Side-chain swaps in a minibinder against a LysR family regulator

The target is a LysR family DNA-binding transcriptional regulator from Eubacteriales.

Target sequence: MTLNQLNYFVEVVKQSNFTRAAEKLYVSQSTLSKSIRAVEREVEMELINRQAKEFALTPEGQIFYDYAQRILDFYDEQTTALYERLRRTPGSLHLGMPPTAGTIYFFPLLYDYRKLYPAVDLKITEMTSKSVQQLVHEGTLDIGVVIEPFFDDKMVTQTVYTSEAVLVVSKDHPLANRRSVDSADLAQEQFLMVSRDYMYYDVVIDHCKAAGYTPNITFESSQWDLILEMVAAGQGISILPKPLVDKLYSKRVRQIHLKNPTFPWALTLVYRRDKVLTEPMKDFLALCEEGGGR

Starting binder sequence: MKNEVLHIIKKISEYAYKDFPEVHDFLDELYDEVKENGTPSEEALKIVDRYYKETNGKDPRLARFLFYLKNKLEKLKEEKKKQ

Folding the sequences together gives this model.
């Protein structure tokens, strides 16, 4: 007795009609009838009442139907669980990135990846940029996302997105109507900063030092949208990635281009140089090359 | 820390090769200097700072890399003095 024979019997019962069941199963009615008779011979009893005017099961046929349905359901449950377990081992990709990197750049790419490779167990973990570096080294992440400057001789790097960081002020700030500002003009301002656990914190500090000052930091948060709300409330200024400010748009703030120095900003993929690339990794990296140039 | 700095110098030198050949040439010399001596000279630090300032209006990414390198070189030099 085979799973195919159980499936044929169950479908005949569901349709209450041999012709419709055969059509749905893409087999001949004679193939379907022979399969059911073979099952009846094996169990040594009639399962379908052929003397009835309308389609009907025998009492034994009803018992058989109930168990056949349970066997098929169990088979489906177990094979699904098996493939999920197998996919977890050979067909997985674990990405780590700062919270905003997905919003800024990776979300459309990840949507395309899931569509192209639906069998891959794709795990995305949001974490601090410094944690990304450590977890890629340990092998916990397959691929990480960091920002420039980033240098690690144990890793391959690939820049995938470039933009700028901008000054963000309340709409009522004296600088609010400027298209650009010299970075040194911000020396006396109160800065609202992202957490020092992010590489971005150090990049902003370096930018301010390059302009000749150390910023007066009055608030730190890992919540980038909270920083923007506090800027909107007039509690200080911030320097934030332009694409993030564009996505979190508020009429209550103004973004202003930074000069002397300017503030380039870039997202970079990282993975271990000594790692043999899995097929999920190769597919992801190739997708980033095709889409990242724009 | 020395090996980290040598790697940074090499990567920035490769970036500068096409559009800033004088910066590339200096960084190659700096690489050899740090590799042999374990630390940059004061003159090398002044040259890194000069190139940082000169590139700032021309290639902001290169300028940022040079500023990052300058900070790393200063830390390397200070560690050598304490020993």
């Amino acid at each position: 007795m085979t799973l195919n024979q159980l499936n044929y019997f169950v479908e005949v019962v569901k349709q209450s009609n041999f012709t419709r069941a055969a059509e749905k199963l893409y087999v001949s009615q004679s193939t379907l009838s022979k399969s059911i008779r073979a099952v009846e011979r094996e169990v040594e009893m009639e399962l379908i009442n052929r003397q009835a005017k309308e389609f009907a099961l025998t009492p034994e046929g009803q018992i058989f139907y109930d168990y056949a349905q349970r066997i098929l359901d169990f088979y489906d449950e177990q094979t699904t669980a098996l493939y999920e377990r197998l996919r977890r081992t050979p067909g997985s990709l674990h990405l780590g990135m700062p919270p905003t990197a997905g919003t800024i750049y990776f979300f459309p790419l990840l949507y395309d990846y899931r569509k192209l490779y639906p069998a891959v167990d794709l795990k995305i973990t949001e974490m601090t940029s410094k944690s990304v570096q450590q977890l890629v080294h340990e092998g916990t992440l397959d691929i990480g996302v960091v920002i420039e400057p980033f240098f690690d001789d144990k890793m391959v790097t690939q820049t995938v997105y470039t933009s700028e960081a901008v000054l963000v002020v309340s709409k009522d700030h004296p600088l609010a109507n400027r298209r650009s500002v010299d970075s040194a003009d911000l020396a006396q301002e109160q800065f609202l900063m992202v957490s020092r656990d992010y590489m971005y914190y150090d990049v902003v500090i370096d930018h301010c030092k390059a302009a000749g000052y150390t910023p007066n930091i009055t608030f730190e948060s890992s919540q980038w949208d909270l920083i923007l709300e506090m800027v909107a409330a007039g509690q200080g200024i911030s320097i934030l990635p332009k694409p993030l400010v564009d996505k979190l748009y508020s009429k209550r703030v103004r973004q202003i281009h930074l000069k002397n120095p300017t503030f380039p900003w870039a997202l970079t993929l990282v993975y271990r140089r000594d790692k043999v690339l899995t097929e999920p990794m190769k597919d992801f990296l190739a997708l980033c090359e095709e889409g990242g140039g724009r | 820390m020395k090996n980290e700095v040598l790697h940074i110098i090499k990567k920035i030198s490769e970036y500068a090769y096409k559009d800033f050949p004088e910066v590339h040439d200096f960084l190659d010399e700096l690489y050899d200097e740090v590799k042999e001596n374990g630390t940059p000279s004061e003159e090398a630090l002044k040259i890194v700072d000069r190139y940082y300032k000169e590139t700032n209006g021309k290639d902001p990414r290169l300028a940022r890399f040079l500023f990052y390198l300058k900070n790393k070189l200063e830390k390397l030099k200070e560690e050598k003095k304490k020993q």

All structures here, and all verdicts on whether a swap strengthens, weakens or preserves binding, are computed rather than measured.

1. Q: Does swapping the binder's asparagine 71 to histidine tend to improve or spoil binding? A: It is predicted to spoil it badly. Asn71, in helix 4, only grazes target Asp206, and the variant cannot be placed reliably on the target. A bulkier ring may fit poorly here, but so slight a contact does not explain so large a loss. The starting design remains the parent sequence.

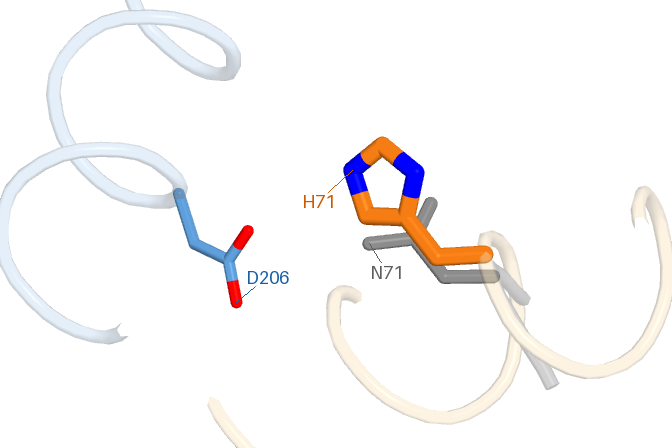
Asparagine 71 to histidine beside target Asp206, with the old side chain in gray, the new one in orange and target residues in blue. Each close-up shows one of several predicted models, with close polar atoms joined by dashes; only those that persist from model to model count as bonds in the text.

2. Q: How is binding affected by swapping phenylalanine 65 to histidine? A: Negatively, according to the prediction. Phe65, in helix 4, rests against target Glu148, Pro149 and Phe151. Histidine may suit this largely nonpolar patch less well, but the variant yields no trustworthy bound structure in which to check. Phe65 stays.

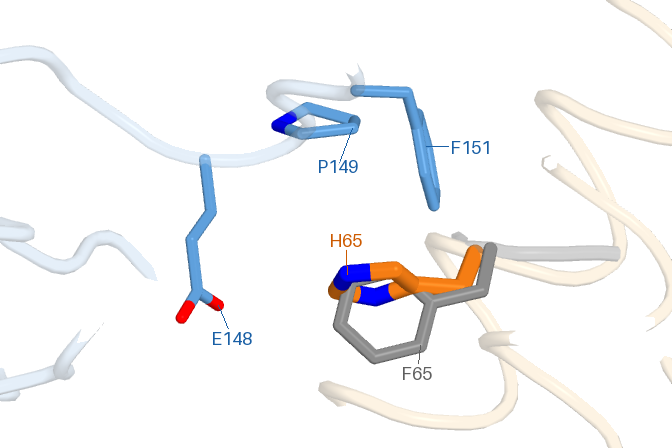
Phenylalanine 65 to histidine, with target Glu148, Pro149 and Phe151.

3. Q: Does histidine 7 to tyrosine make the binder stickier to the target? A: Yes, it is modelled as stickier. His7, in helix 1, lies against target Phe151, Asp152 and Asp153. Tyr7 keeps those contacts and adds a hydrogen bond to target Arg273. The reach of its hydroxyl-tipped ring probably accounts for the gain, and Tyr7 joins the parent sequence.

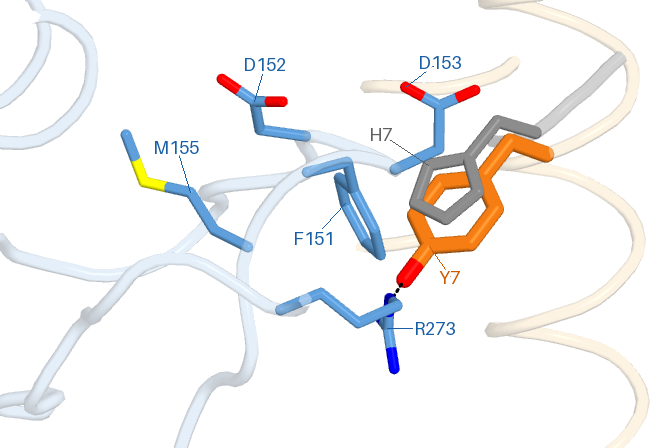
Histidine 7 to tyrosine, with target Phe151, Asp152, Asp153 and Arg273.

4. Q: Were the binder to carry arginine 61 to glutamine and arginine 64 to lysine, how would it fare? A: It is predicted to fare far worse than the parent sequence. In helix 4, Arg61 forms a salt bridge with target Glu148. Arg64 touches target Pro149, Phe263 and Pro264, and hydrogen-bonds to target His207 and the Val203 backbone. The variant's placement is uncertain. Neutral glutamine cannot keep the salt bridge, a plausible cause, but either swap could be responsible. Both are dropped.

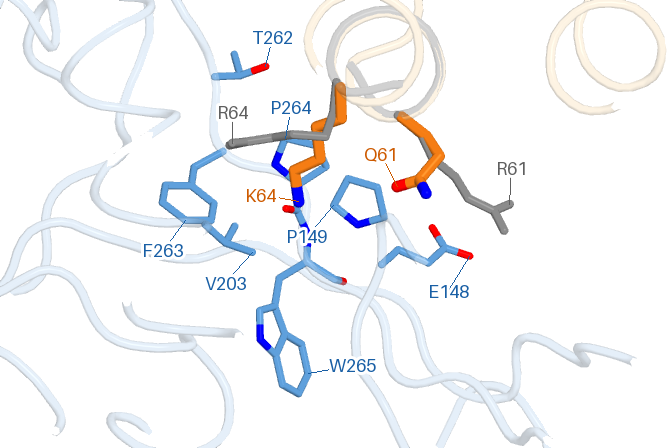
Arginine 61 to glutamine and arginine 64 to lysine, overlaid on the parent's pose near target Glu148, Pro149, Val203 and Phe263.

5. Q: Would phenylalanine 67 to glutamine hurt the binder's grip? A: No, predicted binding holds steady. Phe67, in helix 4, leans on Asp206 and Ala210 in a target helix. Gln67 still meets Ala210 and hydrogen-bonds to the Asp206 backbone, which may make up for the lost ring. The parent sequence keeps Phe67.

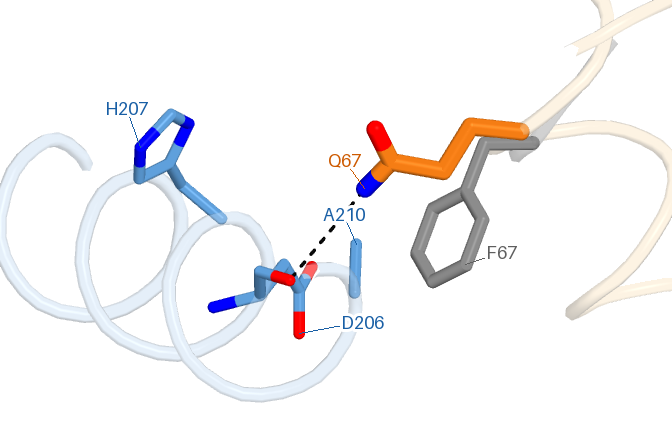
Phenylalanine 67 to glutamine, with target Asp206, His207 and Ala210.

6. Q: Would you expect arginine 64 to glutamine to destabilise the complex? A: No, the complex is computed to be far more stable. Gln64 gives up arginine's contacts with target Val203, His207 and Phe263, stays against target Pro149 and Pro264, and gains a hydrogen bond to the Pro264 backbone. A shorter, neutral amide may fit between these prolines without the cost of burying a charge. Gln64 is carried forward.

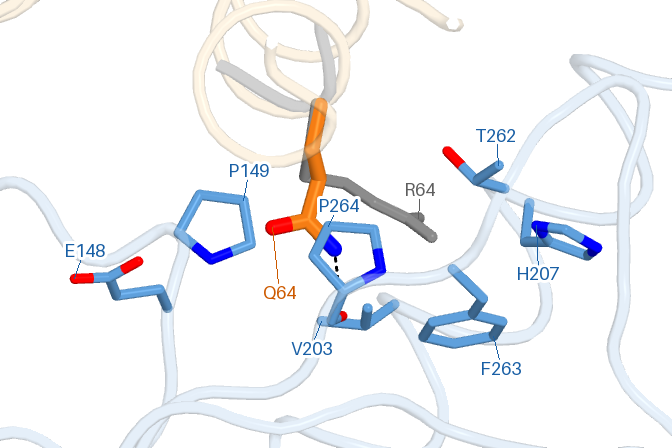
Arginine 64 to glutamine, with target Pro149, Val203, His207, Phe263 and Pro264.

7. Q: Do tyrosine 52 to aspartate and phenylalanine 67 to valine together tend to improve or spoil binding? A: In the prediction they seem to do neither. Tyr52, in helix 3, only brushes target Ala210 and Pro261, and Asp52 makes no lasting contact. Val67 keeps target Asp206 and Ala210 but loses Lys209, which Phe67 touches in this parent. Binder Arg61 also slips away from target Thr162. These contacts appear dispensable, and neither swap is kept.

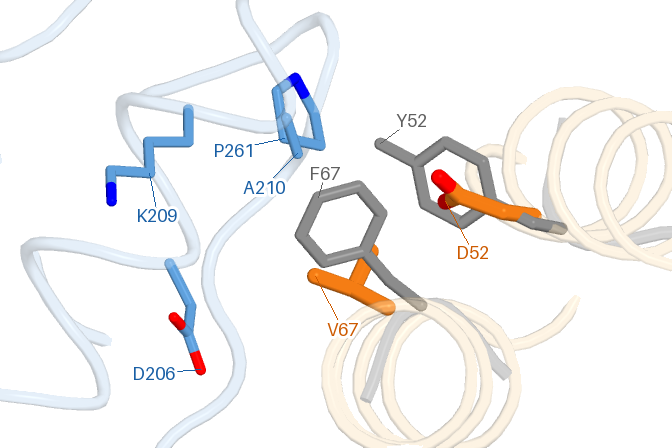
Tyrosine 52 to aspartate and phenylalanine 67 to valine, with target Asp206, Lys209, Ala210 and Pro261.

8. Q: How is binding affected by asparagine 71 to alanine? A: Negatively, as modelled. Asn71's faint contact with target Asp206 disappears with alanine. Since both a larger and a smaller residue do worse, the amide's size and polarity may matter, although the contacts offer little explanation. Asn71 stays.

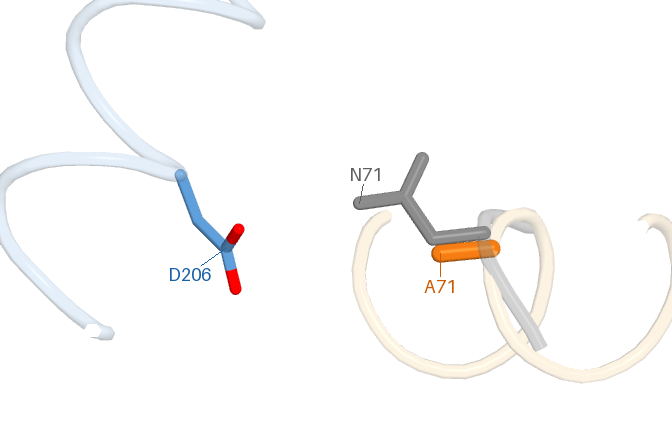
Asparagine 71 to alanine, with target Asp206.

9. Q: Do tyrosine 52 to arginine and asparagine 56 to aspartate make the binder stickier? A: Yes, it is predicted to be stickier. Both sit in helix 3. Where tyrosine merely skims the target, Arg52 hydrogen-bonds to the backbone of target Ala210. Like asparagine, Asp56 touches target Pro261 and hydrogen-bonds to the side chain and backbone of target Thr262. It adds packing against Thr262, while a bond from its own backbone is lost. Either swap may supply the gain, and both enter the parent sequence.

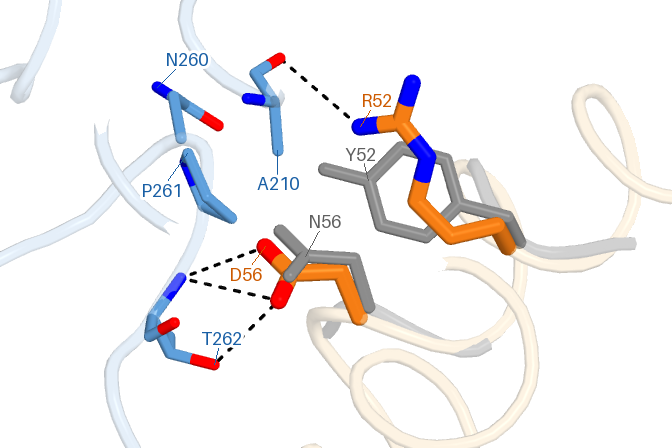
Tyrosine 52 to arginine and asparagine 56 to aspartate, with target Ala210, Pro261 and Thr262.

10. Q: Were the binder to carry aspartate 28 to asparagine and phenylalanine 65 to asparagine, how would it fare? A: Its expected binding is on par with the parent sequence. Position 28, in helix 2, has no stable target contact either way. Asn65 retains target Phe151 but loses Glu148 and Pro149, while binder Arg61 gains a possibly compensating hydrogen bond to target Thr159. Polarity alone therefore seems not to explain histidine's result at position 65, although that came in an earlier parent. Neither swap is adopted.

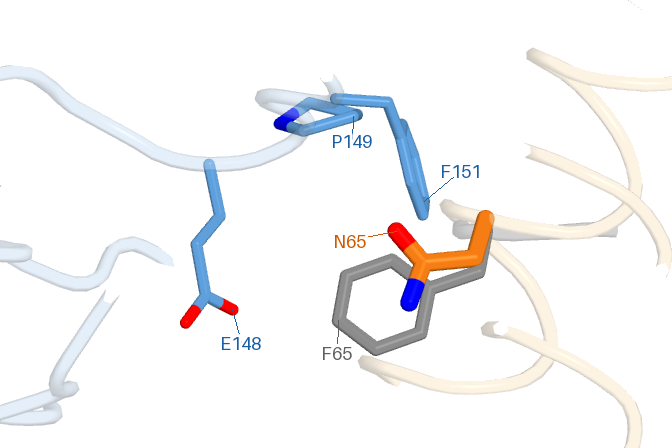
Phenylalanine 65 to asparagine, with target Glu148, Pro149 and Phe151.

11. Q: Would threonine 55 to isoleucine with phenylalanine 67 to isoleucine hurt the binder's grip? A: No, binding is expected to hold steady. Position 55, in helix 3, does not engage the target consistently with either residue. Ile67 keeps target Asp206 and Ala210 and trades Lys209 for Pro261. Binder Asn71 gains a hydrogen bond to Asp206, while binder Pro60 and Arg61 lose touch with target Thr262 and Thr162, respectively. Gains and losses may cancel, and the parent sequence is unchanged.

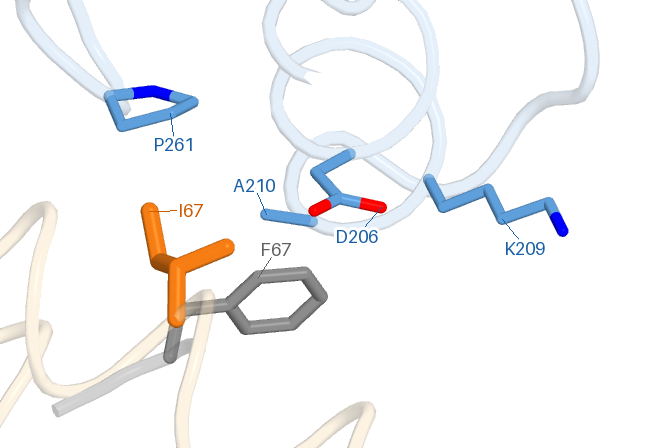
Phenylalanine 67 to isoleucine, with target Asp206, Lys209, Ala210 and Pro261.

12. Q: Would you expect lysine 72 to arginine to destabilise the complex? A: No, its computed stability stays about the same. This helix 4 swap preserves the positive charge, and neither side chain settles against the target, so little changes at the interface. Lys72 stays.

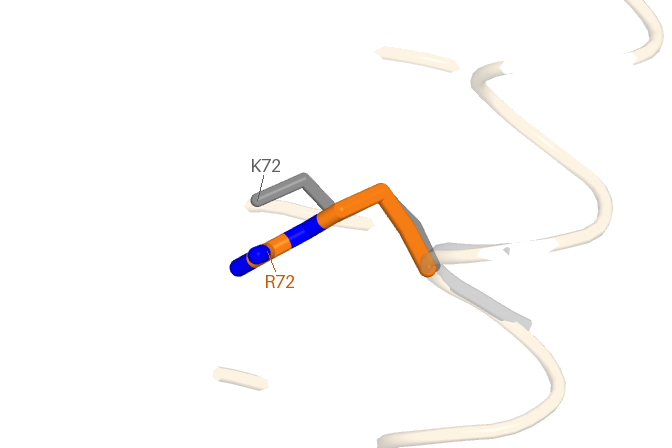
Lysine 72 to arginine, with no target residue near enough to draw.

13. Q: Does isoleucine 8 to alanine tend to improve or spoil binding? A: It is predicted to do neither. Ile8, in helix 1, touches target Phe151, and so does the much smaller alanine. The extra bulk seems unnecessary, perhaps because other binder residues also surround that ring. The parent sequence retains Ile8.

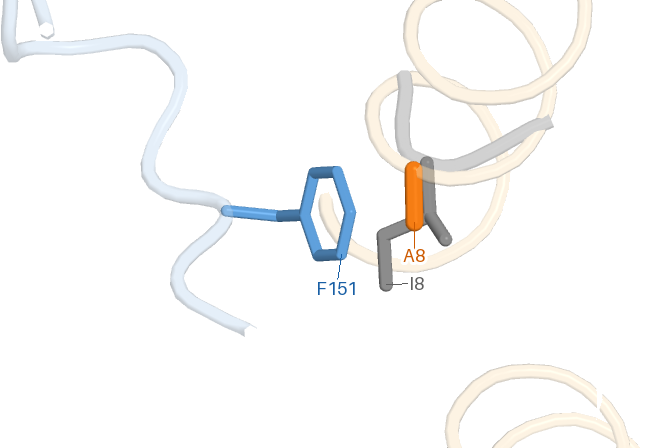
Isoleucine 8 to alanine, with target Phe151.

14. Q: How is binding affected by asparagine 3 to lysine with lysine 75 to glutamate? A: Hardly at all, in the prediction. Position 3 in helix 1 and position 75 in helix 4 lack persistent target contacts before and after, which probably explains why their charges matter little. Neither swap is kept.

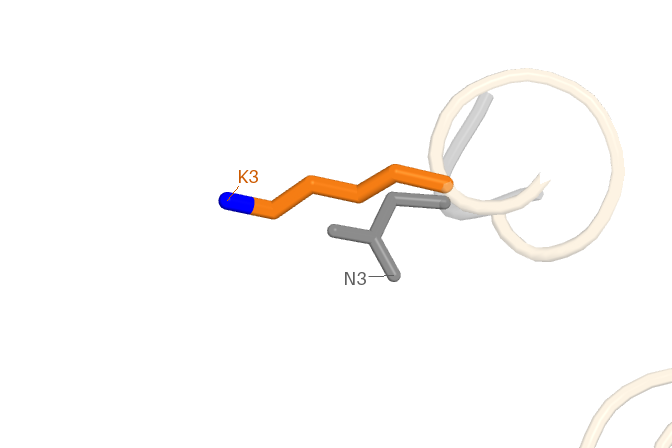
Asparagine 3 to lysine, with no target residue close enough to show.

15. Q: Does isoleucine 12 to valine make the binder stickier? A: No, it is modelled as about equally sticky. Valine is one carbon smaller but still branched and nonpolar, and it preserves this helix 1 position's contact with target Phe151. Ile12 stays.

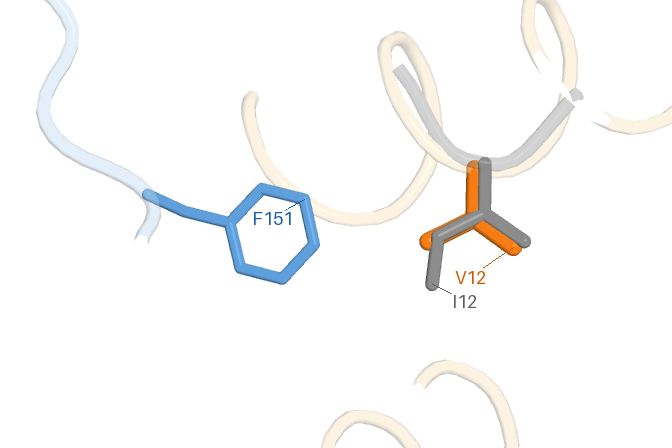
Isoleucine 12 to valine, with target Phe151.

16. Q: Were the binder to carry phenylalanine 67 to isoleucine alone, how would it fare? A: Predicted binding is on par with the parent sequence. Ile67 again exchanges target Lys209 for Pro261, and the shifts at binder Pro60, Arg61 and Asn71 recur. Those changes in variant 11 thus do not need the swap at position 55. Phe67 is retained.

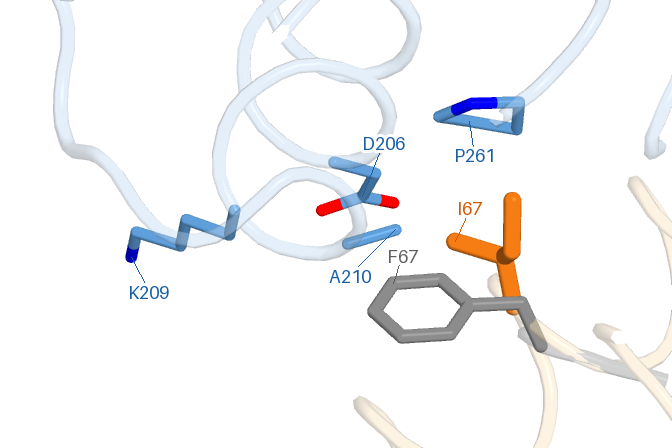
Phenylalanine 67 to isoleucine, beside target Asp206, Lys209, Ala210 and Pro261.

17. Q: Would aspartate 56 to isoleucine hurt the binder's grip? A: Yes, it is predicted to weaken binding greatly. Ile56 still touches target Pro261 but loses the packing and hydrogen bonds with target Thr262, and binder Arg61 loses target Thr162. A hydrocarbon side chain cannot satisfy the threonine's polar groups as aspartate or asparagine can, which probably explains the drop. Asp56 stays.

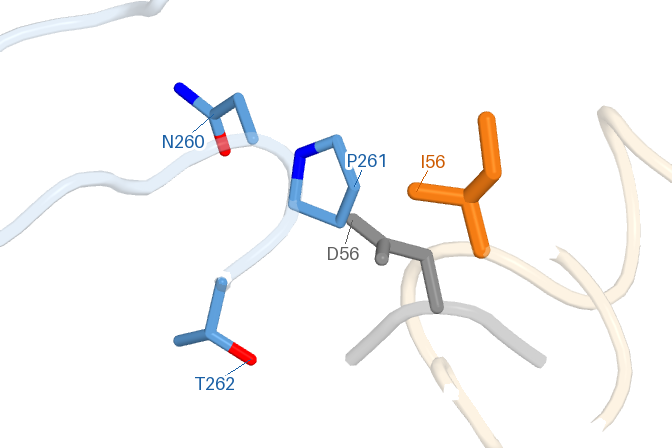
Aspartate 56 to isoleucine, with target Asn260, Pro261 and Thr262.

The best design combines histidine 7 to tyrosine, tyrosine 52 to arginine, asparagine 56 to aspartate and arginine 64 to glutamine. It is predicted to bind far better than the start, with a confidently modelled interface.

Final binder sequence: MKNEVLYIIKKISEYAYKDFPEVHDFLDELYDEVKENGTPSEEALKIVDRYRKETDGKDPRLAQFLFYLKNKLEKLKEEKKKQ

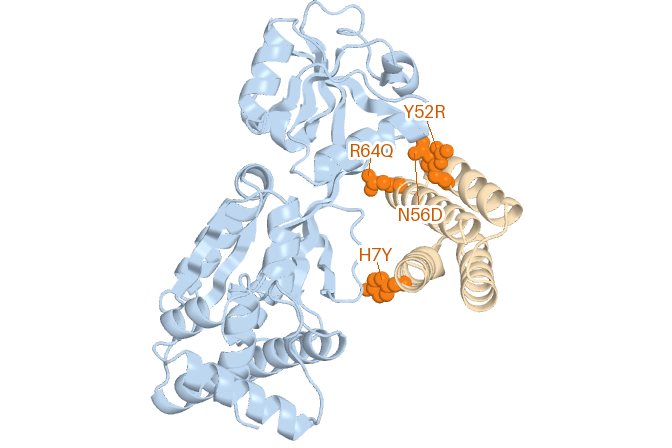
The whole final complex, with the target in pale blue, the binder in pale orange and side chains that differ from the start as orange spheres.

The predictions favor a binder that covers target Pro149 and Phe151 and hydrogen-bonds to the target segment from Pro261 to Pro264. Binder Tyr7, Ile8, Lys11, Ile12, Phe65 and Tyr68 surround Phe151, with Tyr7 also reaching target Arg273. Position 64 does much better with neutral glutamine, bonded to the Pro264 backbone, than with arginine. Position 56 appears to need a short polar partner for target Thr262, and does best as aspartate alongside Arg52, which reaches the backbone of target Ala210. Binder Arg61 seems worth keeping for its salt bridge to target Glu148, although it is never swapped alone.

The predictions leave room for smaller nonpolar residues at binder positions 8 and 12, for glutamine, valine or isoleucine at 67 and, in one paired variant, for asparagine at 65. Swaps at positions that do not touch the target bring no predicted gain. The changes to avoid are isoleucine at 56, histidine at 65, glutamine at 61 combined with lysine at 64, and histidine or alanine in place of Asn71, which matters more than its faint contact suggests.